The target is the C-terminal domain of elongation factor 1-gamma (EF-1-gamma) from Trypanosoma cruzi.

Target sequence: KPNPLDELPPSPFVLDAFKREYSNTDTRTVAAPYFFQHYDAAGYTTFWCRYKYNEDNKMQFMTANLIRGWFQRMEHVRKYAFGVALIIGEERRHDIVALWVFRGRGMPAIVEDVEDTELFDWEEVADVAAQRERITDYLSWEGPTIPRPVLEGRVFK

Starting minibinder sequence: GEERRKRLQAQILPLDAQYDAKDAQSEALDDEEQQIEWNGLAETEDGKATIAEIEATKKTLRAQQEAINAIIKVLVALYEQ

In silico complex, binder last:
């Protein structure tokens, strides 16, 4: 049976084209402007995402491996999503925060079915353009809107 | 004590290095697959065969990483005691 996301009307924001820009250009001066120039709020939903159980984070590499496992379990979502996850803070006291861009309006059912999804709080970005600085900082893994030092990041593309 | 943590760390670090190496290999395969797609070759016979091989290899790497991580989780739990 066809995936419902494949049956959506075409969007002028081609996610794979954005992934190409992100992979091959400077984030702040090229890829982030590209995102805002082409983003289609009717065809995509963007979320802030925060891990609920940051008190359990101790060794940074274990927190990084949690994110890697999460992204592995998201593999079937790859064509329909772009994401950035960041570890912010310090060794033994750090948080996972993330930005996700999903095809379609709302959270896709195929994302809701991933066990990791319930371990995070999700907040829709109602106006992507109004959040330009914060989204750019997340895409860049650095910047003044991120409240603690970025220890490392990972992109889902 | 410190001797116990040293022994656990000596077991954990090589396993995480193995996990990281497999993660890097998987990322390289992701990049290769994306290049095939971006160059318009995904629907060619050779492109389809290469993508299928990449996907099979990534699946194997994922299973290996899951096994390694299961062991690491036990060792880290003991380390944090």
């Amino acid at each position: 049976k066809p995936n419902p996301l494949d049956e959506l009307p075409p969007s002028p924001f081609v996610l794979d084209a954005f992934k190409r820009e992100y992979s091959n250009t400077d984030t702040r001066t090229v890829a982030a402007p590209y995102f805002f120039q082409h983003y289609d709020a009717a065809g995509y939903t963007t979320f802030w995402c925060r891990y609920k159980y940051n008190e359990d984070n101790k060794m940074q590499f274990m927190t990084a491996n949690l994110i890697r496992g999460w992204f592995q379990r998201m593999e079937h979502v790859r064509k329909y999503a772009f994401g950035v996850a960041l570890i912010i803070g310090e060794e033994r006291r750090h948080d996972i925060v993330a930005l996700w861009v999903f095809r379609g309006r709302g959270m896709p059912a195929i994302v809701e079915d991933v066990e990791d999804t319930e371990l995070f709080d999700w907040e829709e970005v109602a106006d992507v353009a109004a959040q330009r600085e914060r989204i750019t900082d997340y895409l860049s893994w650095e910047g003044p809107t991120i409240p603690r030092p970025v220890l490392e990041g990972r992109v889902f593309k | 004590g410190e001797e116990r943590r040293k022994r656990l760390q000596a077991q954990i670090l090589p396993l995480d290095a193995q996990y990281d190496a497999k993660d890097a290999q998987s990322e390289a395969l992701d990049d290769e697959e994306q290049q095939i797609e971006w160059n318009g070759l995904a629907e060619t016979e050779d492109g389809k065969a290469t993508i299928a091989e990449i996907e099979a290899t990534k699946k194997t790497l994922r299973a290996q990483q899951e096994a390694i991580n299961a062991i690491i989780k036990v060792l880290v739990a003991l380390y944090e005691q």

All structures and binding effects described here are computed predictions, not measurements from the bench.

## Mutant 1: W38H

Problem: What is the predicted effect of W38H on binding?

Solution: Negative, and strongly so. W38, on the binder's first helix, lies against target K19 and R20 and hydrogen-bonds to target D16 and the R20 backbone. With the smaller histidine, no reliable bound arrangement emerges, suggesting that the broad indole ring is an anchor. The starting design remains the template, meaning the best design so far, on which each mutant is built and judged.

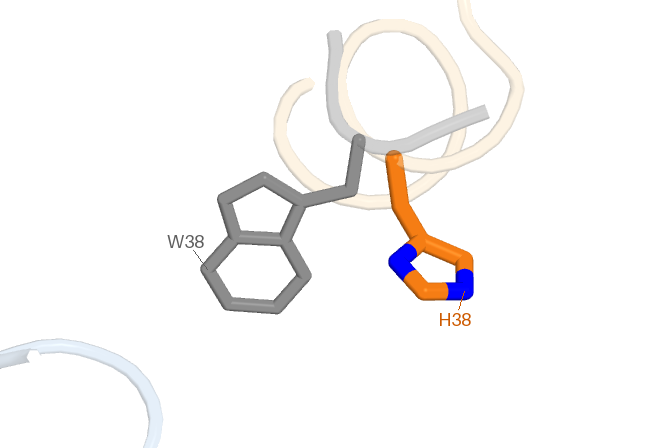
W38H, with the old binder overlaid on the new pose, the old side chain gray and the new one orange; target residues, otherwise blue, are too distant to draw. Throughout, dashed lines are the polar contacts of just the one model drawn; the description keeps to bonds found in a majority of the models.

## Mutant 2: D20Q + E27Q + Q65L

Problem: Would D20Q + E27Q + Q65L likely compromise the binder's hold on the target?

Solution: Unlikely; the hold is predicted to tighten. On the first helix, Q20 trades a salt bridge with target R68 for a hydrogen bond, and Q27 trades one with target R154 for simple contact. On the second, L65 rests against target Q72 instead of hydrogen-bonding to it. Less polar side chains may be cheaper to bury, though this mutant cannot apportion the credit. All three changes enter the template.

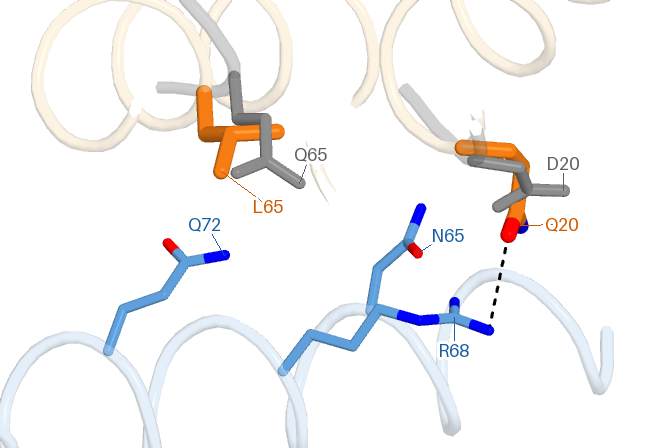
D20Q and Q65L beside target N65, R68 and Q72.

## Mutant 3: Q20E + W38S + L65K

Problem: Would Q20E + W38S + L65K help or hurt the interaction?

Solution: Hurt, badly, according to the prediction. In the template, these positions meet target R68, the patch around target R20, and target Q72, respectively. The mutant has no trustworthy placement. Losing the tryptophan is a plausible cause, but the new charges may contribute.

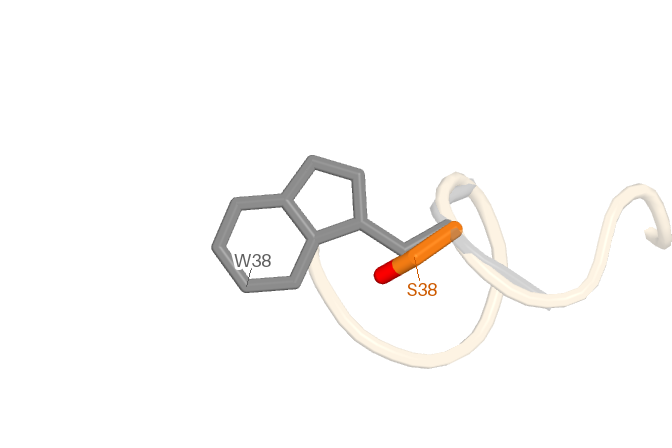
W38S, with the old binder overlaid on the new pose and no target residue near enough to draw.

## Mutant 4: Q20N + W38D + L65M

Problem: Does binding survive Q20N + W38D + L65M intact?

Solution: No, it is predicted to weaken sharply. Binder N20 still hydrogen-bonds to target R68, and binder M65 still touches target Q72. Suspicion therefore falls on binder D38, which replaces the tryptophan's broad contact with a salt bridge to target R20. Binder Q34 also loses its hydrogen bond to the backbone of target K157.

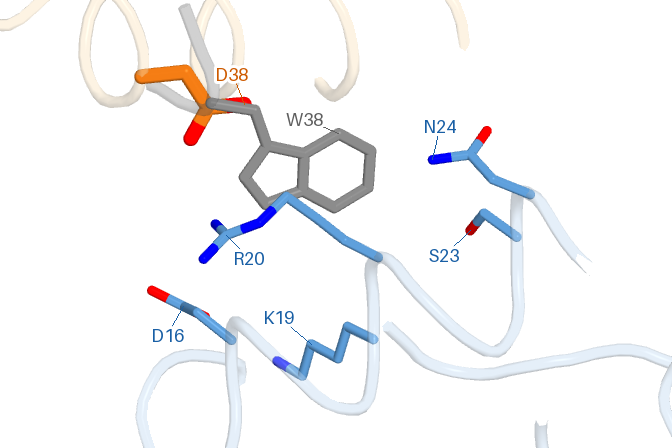
W38D beside target D16, K19, R20, S23 and N24.

## Mutant 5: K58H + I72V

Problem: What is the expected effect of K58H + I72V on binding?

Solution: Negative. Binder K58, on the second helix, forms a salt bridge with target E75, whereas the mostly uncharged histidine finds no lasting partner. Further along, I72V shortens a hydrophobic side chain and shifts its contact from target M62 to F61. Either change could explain the decline.

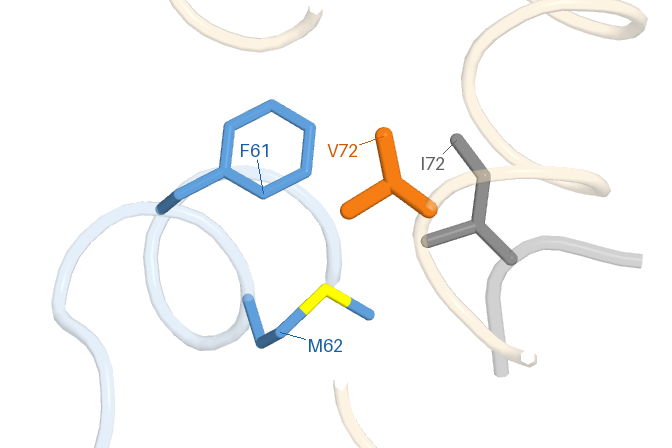
I72V beside target F61 and M62.

## Mutant 6: Q27E

Problem: Is Q27E likely to loosen the binder's hold?

Solution: Unlikely; the predicted hold stays about the same. Restoring glutamate restores the salt bridge to target R154, but the attraction may only repay the cost of drawing the charges out of water. The template keeps Q27.

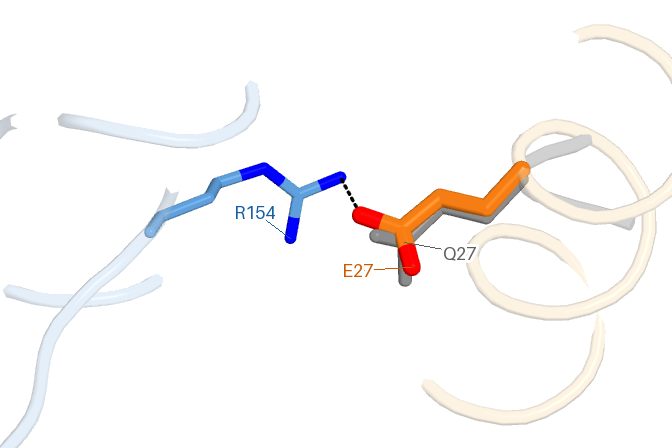
Q27E beside target R154.

## Mutant 7: Q20D

Problem: Would Q20D help or hurt the interaction?

Solution: Hurt, though the predicted loss is slight. Binder Q20 hydrogen-bonds to target R68. The shorter aspartate pairs with that arginine in the starting design but makes no stable contact here, and binder D23 loses its own bridge to it. Glutamine seems the better neighbor for D23.

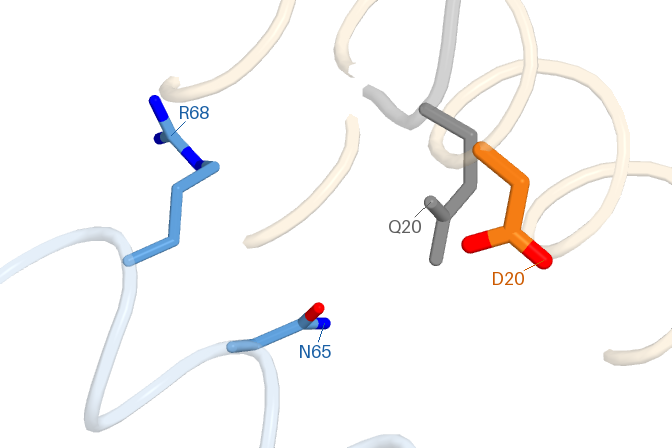
Q20D beside target N65 and R68.

## Mutant 8: D23Q

Problem: Does binding come through D23Q intact?

Solution: No, computed binding falls steeply. Binder D23, midway along the first helix, forms salt bridges with target R68 and R154. With neutral glutamine, the binder finds no convincing placement. A negative charge between these arginines appears to matter far more than one at binder position 20 or 27.

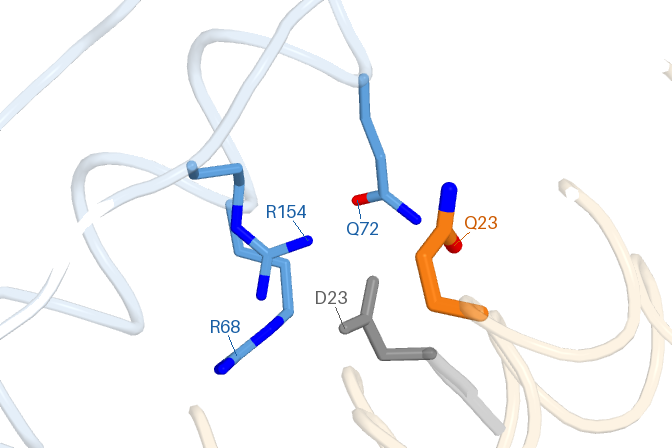
D23Q beside target R68, Q72 and R154.

## Mutant 9: K22L + W38D + I72L

Problem: How does K22L + W38D + I72L affect predicted binding?

Solution: Negatively. Binder position 22 has no lasting target contact before or after, and binder L72 keeps touching target M62 while adding F61. The likelier culprit is binder D38: it pairs with target R20, but gives up the ring's packing and puts a negative charge near target D16.

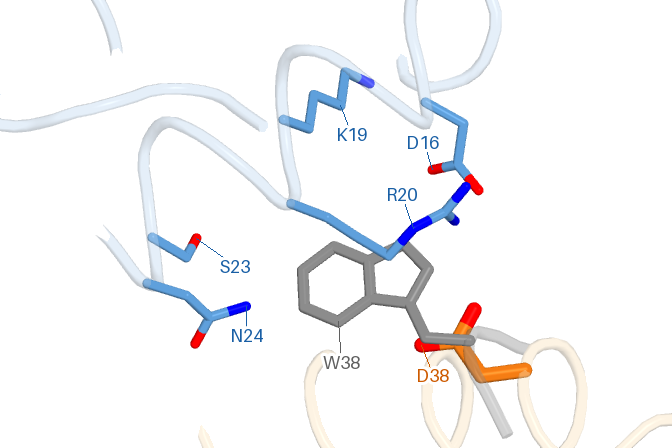
W38D among target D16, K19, R20, S23 and N24.

## Mutant 10: Q20D + E80Y

Problem: Would Q20D + E80Y likely compromise the hold?

Solution: Yes, the prediction is a severe loss. Binder E80, at the end of the second helix, touches target K58 and forms a salt bridge with target R92. Tyrosine lacks that charge, and no dependable complex emerges. Since Q20D alone costs little, E80Y or the combination probably does most of the damage.

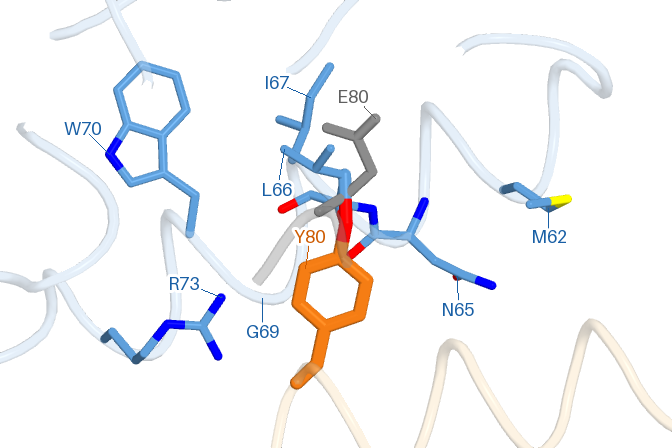
E80Y, with the old binder overlaid on the new pose, near target residues including M62, N65, W70 and R73.

## Mutant 11: Q34E + W38D + V76I

Problem: Does Q34E + W38D + V76I help or hurt?

Solution: It hurts predicted binding greatly, and the binder sits differently. Binder E34 exchanges a hydrogen bond to the target K157 backbone for a place beside the like-charged target D16, while binder D38 only grazes target R20. Binder position 76 moves from target M59 and M62 to F61, M62 and N65. Added negative charge and the missing ring may together drive the shift.

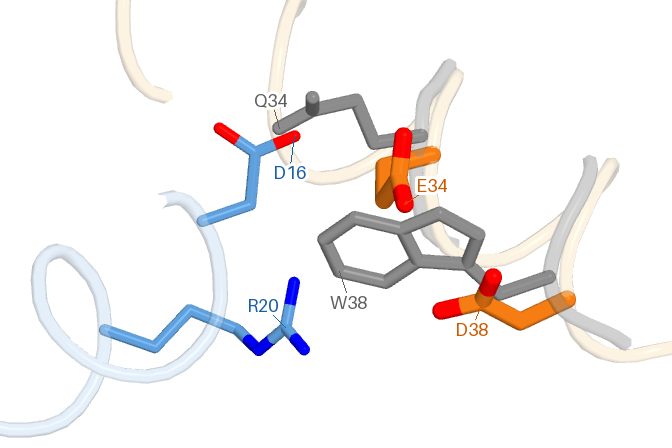
W38D and Q34E near target D16 and R20, with the old binder overlaid on the new pose.

## Mutant 12: D30W + W38Q

Problem: Does binding survive D30W + W38Q intact?

Solution: Yes, it is predicted to stay about level. Binder D30 pairs with target R78 but sits near the acidic E75; tryptophan instead spreads across target E75, R78, F156 and K157. Binder Q38 preserves the hydrogen bonds to target D16 and the R20 backbone. Glutamine may be an adequate substitute, or a gain at position 30 may mask a loss at 38. Neither change is kept.

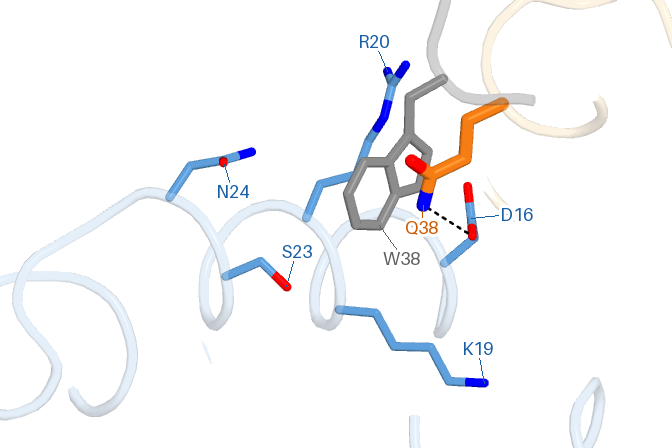
W38Q beside target D16, K19, R20, S23 and N24.

## Mutant 13: Q20N + W38D

Problem: What is the predicted effect of Q20N + W38D on binding?

Solution: Strongly negative. The changes shorten the amide facing target R68 and remove the ring lying on target K19, R20 and S23. The resulting complex is too uncertain to interpret. The outcome fits the earlier W38D mutants, though none tests that change alone.

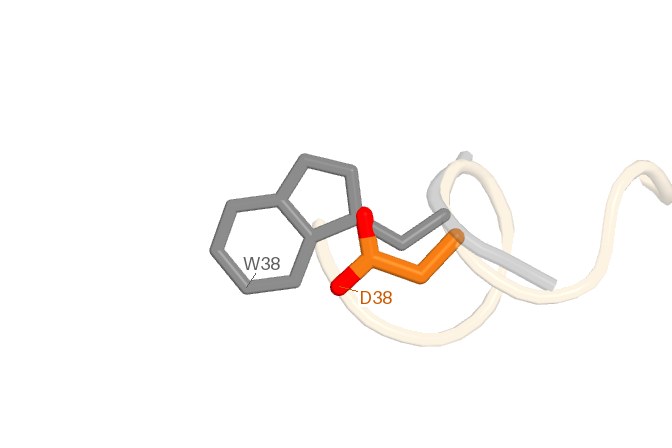
W38D, with the old binder overlaid on the new pose and no target residue within drawing range.

## Mutant 14: E55N

Problem: Would E55N likely compromise the binder's hold?

Solution: Unlikely; the hold is expected to tighten. Binder E55, on the second helix, sits near target E75, and both are negative. Asparagine makes no lasting contact, so the benefit probably comes from removing repulsion. Binder R62 also settles against target R73. E55N joins the template.

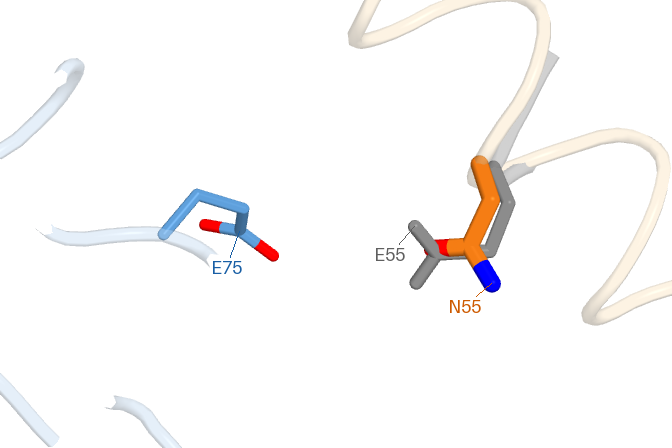
E55N beside target E75.

## Mutant 15: W38H + R62N

Problem: Would W38H + R62N help or hurt the interaction?

Solution: Neither, really, in the prediction. Binder H38 hydrogen-bonds to target D16 and R20, while binder N62 leaves target R73 to touch Q72 and hydrogen-bond to R68. W38H alone is very damaging in the starting design, so R62N or the updated template may compensate. The template stays as it is.

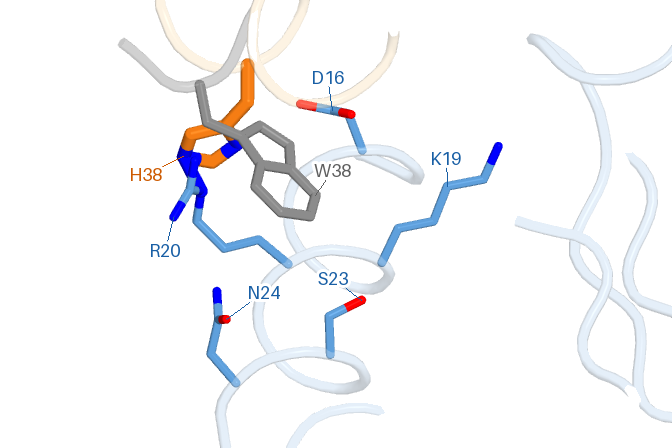
W38H beside target D16, K19, R20, S23 and N24.

## Mutant 16: D23Y + R62N

Problem: Does binding remain intact with D23Y + R62N?

Solution: No, modelled binding weakens greatly. Binder Y23 still leans on target R68 but cannot form the salt bridges to R68 and R154. Binder N62 again moves from target R73 to Q72. Together with D23Q, this points to the lost charge at position 23.

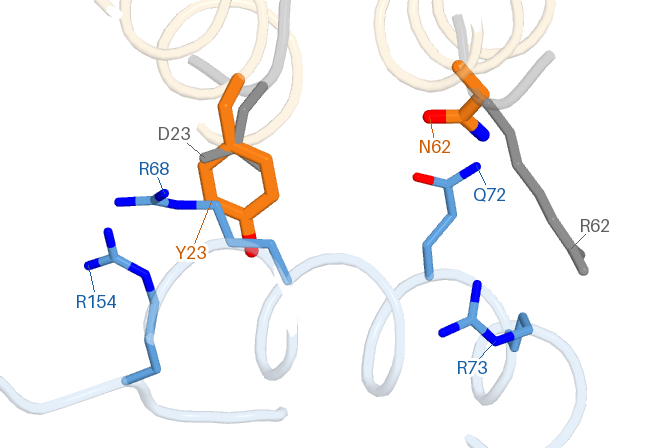
D23Y and R62N beside target R68, Q72, R73 and R154.

## Mutant 17: Y19N + R62W + V76Y

Problem: What is the predicted effect of Y19N + R62W + V76Y?

Solution: Neutral. Binder N19 only brushes target N65 and R68, where tyrosine makes fuller contact, and binder D23 loses its bridge to R68. Meanwhile, binder W62 lies across target Q72 and E75, and binder Y76 keeps contact with target M59 and M62 while hydrogen-bonding to the M59 backbone. Gains and losses may cancel, and nothing is carried forward.

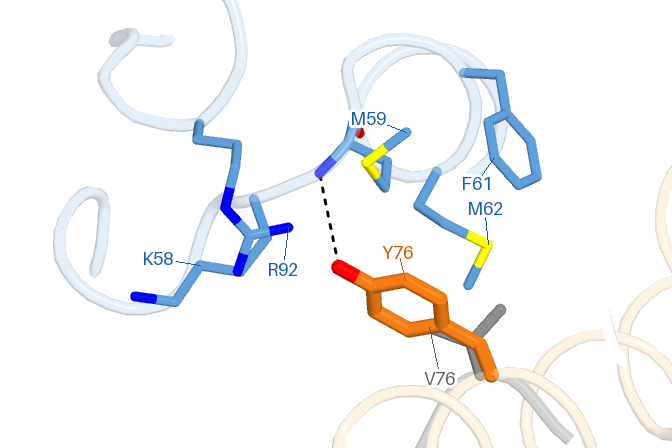
V76Y beside target K58, M59, F61, M62 and R92.

## Mutant 18: D16Q + D30I

Problem: Is D16Q + D30I likely to compromise the hold?

Solution: Unlikely; the computed hold tightens. Binder Q16 retains the contact with target F61 and the hydrogen bond to N65. Binder I30 gives up a salt bridge to rest against target R78, and removes a negative charge near target E75. That relief is a plausible explanation, although neither change is tested alone. Both enter the template.

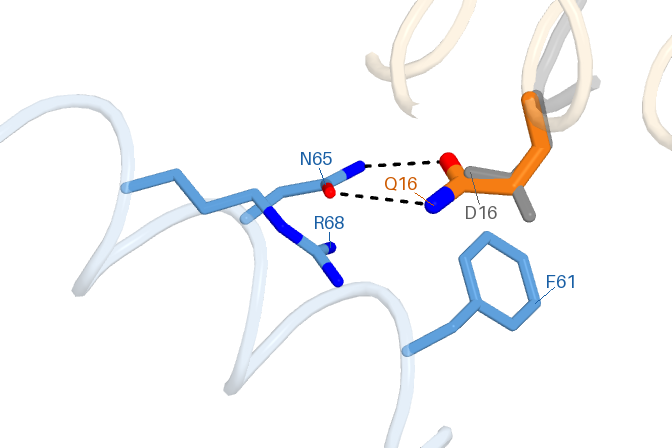
D16Q beside target F61, N65 and R68.

## What this target wants

The best design overall is mutant 18, which carries D16Q + D20Q + E27Q + D30I + E55N + Q65L and is predicted to bind far better than the start.

Final sequence: GEERRKRLQAQILPLQAQYQAKDAQSQALIDEEQQIEWNGLAETEDGKATIAEINATKKTLRAQLEAINAIIKVLVALYEQ

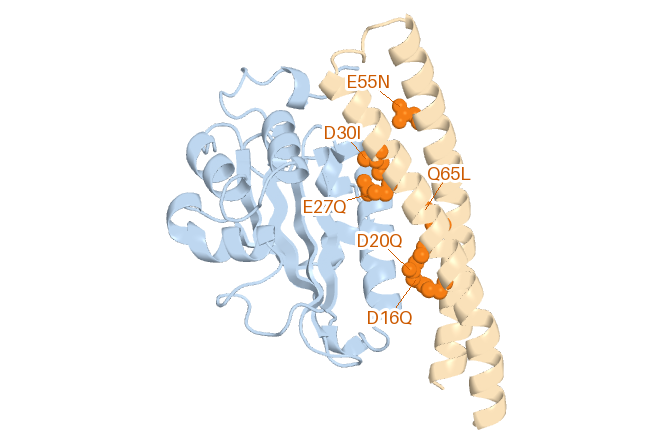
The final complex, with the target pale blue, the binder pale orange, and side chains that differ from the start as orange spheres.

The predictions favor two anchors on the binder's first helix: aspartate at 23, between target R68 and R154, and tryptophan at 38, offering both packing and hydrogen bonds around target D16 and R20. Glutamine or histidine at 38 is tolerated only alongside other changes. On the second helix, the predictions favor keeping K58 opposite target E75 and E80 opposite target R92, though that evidence comes from combined changes.

In the final model, binder I12, I72, V76 and Y79 cover the hydrophobic patch of target M59, F61 and M62, while binder Y19 lies against target N65 and R68. Elsewhere, the favored designs use uncharged side chains: glutamine at 16 and 20, isoleucine at 30, asparagine at 55 and leucine at 65. Position 27 accepts glutamine or glutamate.

The predictions argue against neutralizing binder position 23, putting serine or aspartate at 38, or adding acidic side chains near target D16 and E75. A possible salt bridge is not enough reason to add a charge, especially where a like charge sits next door.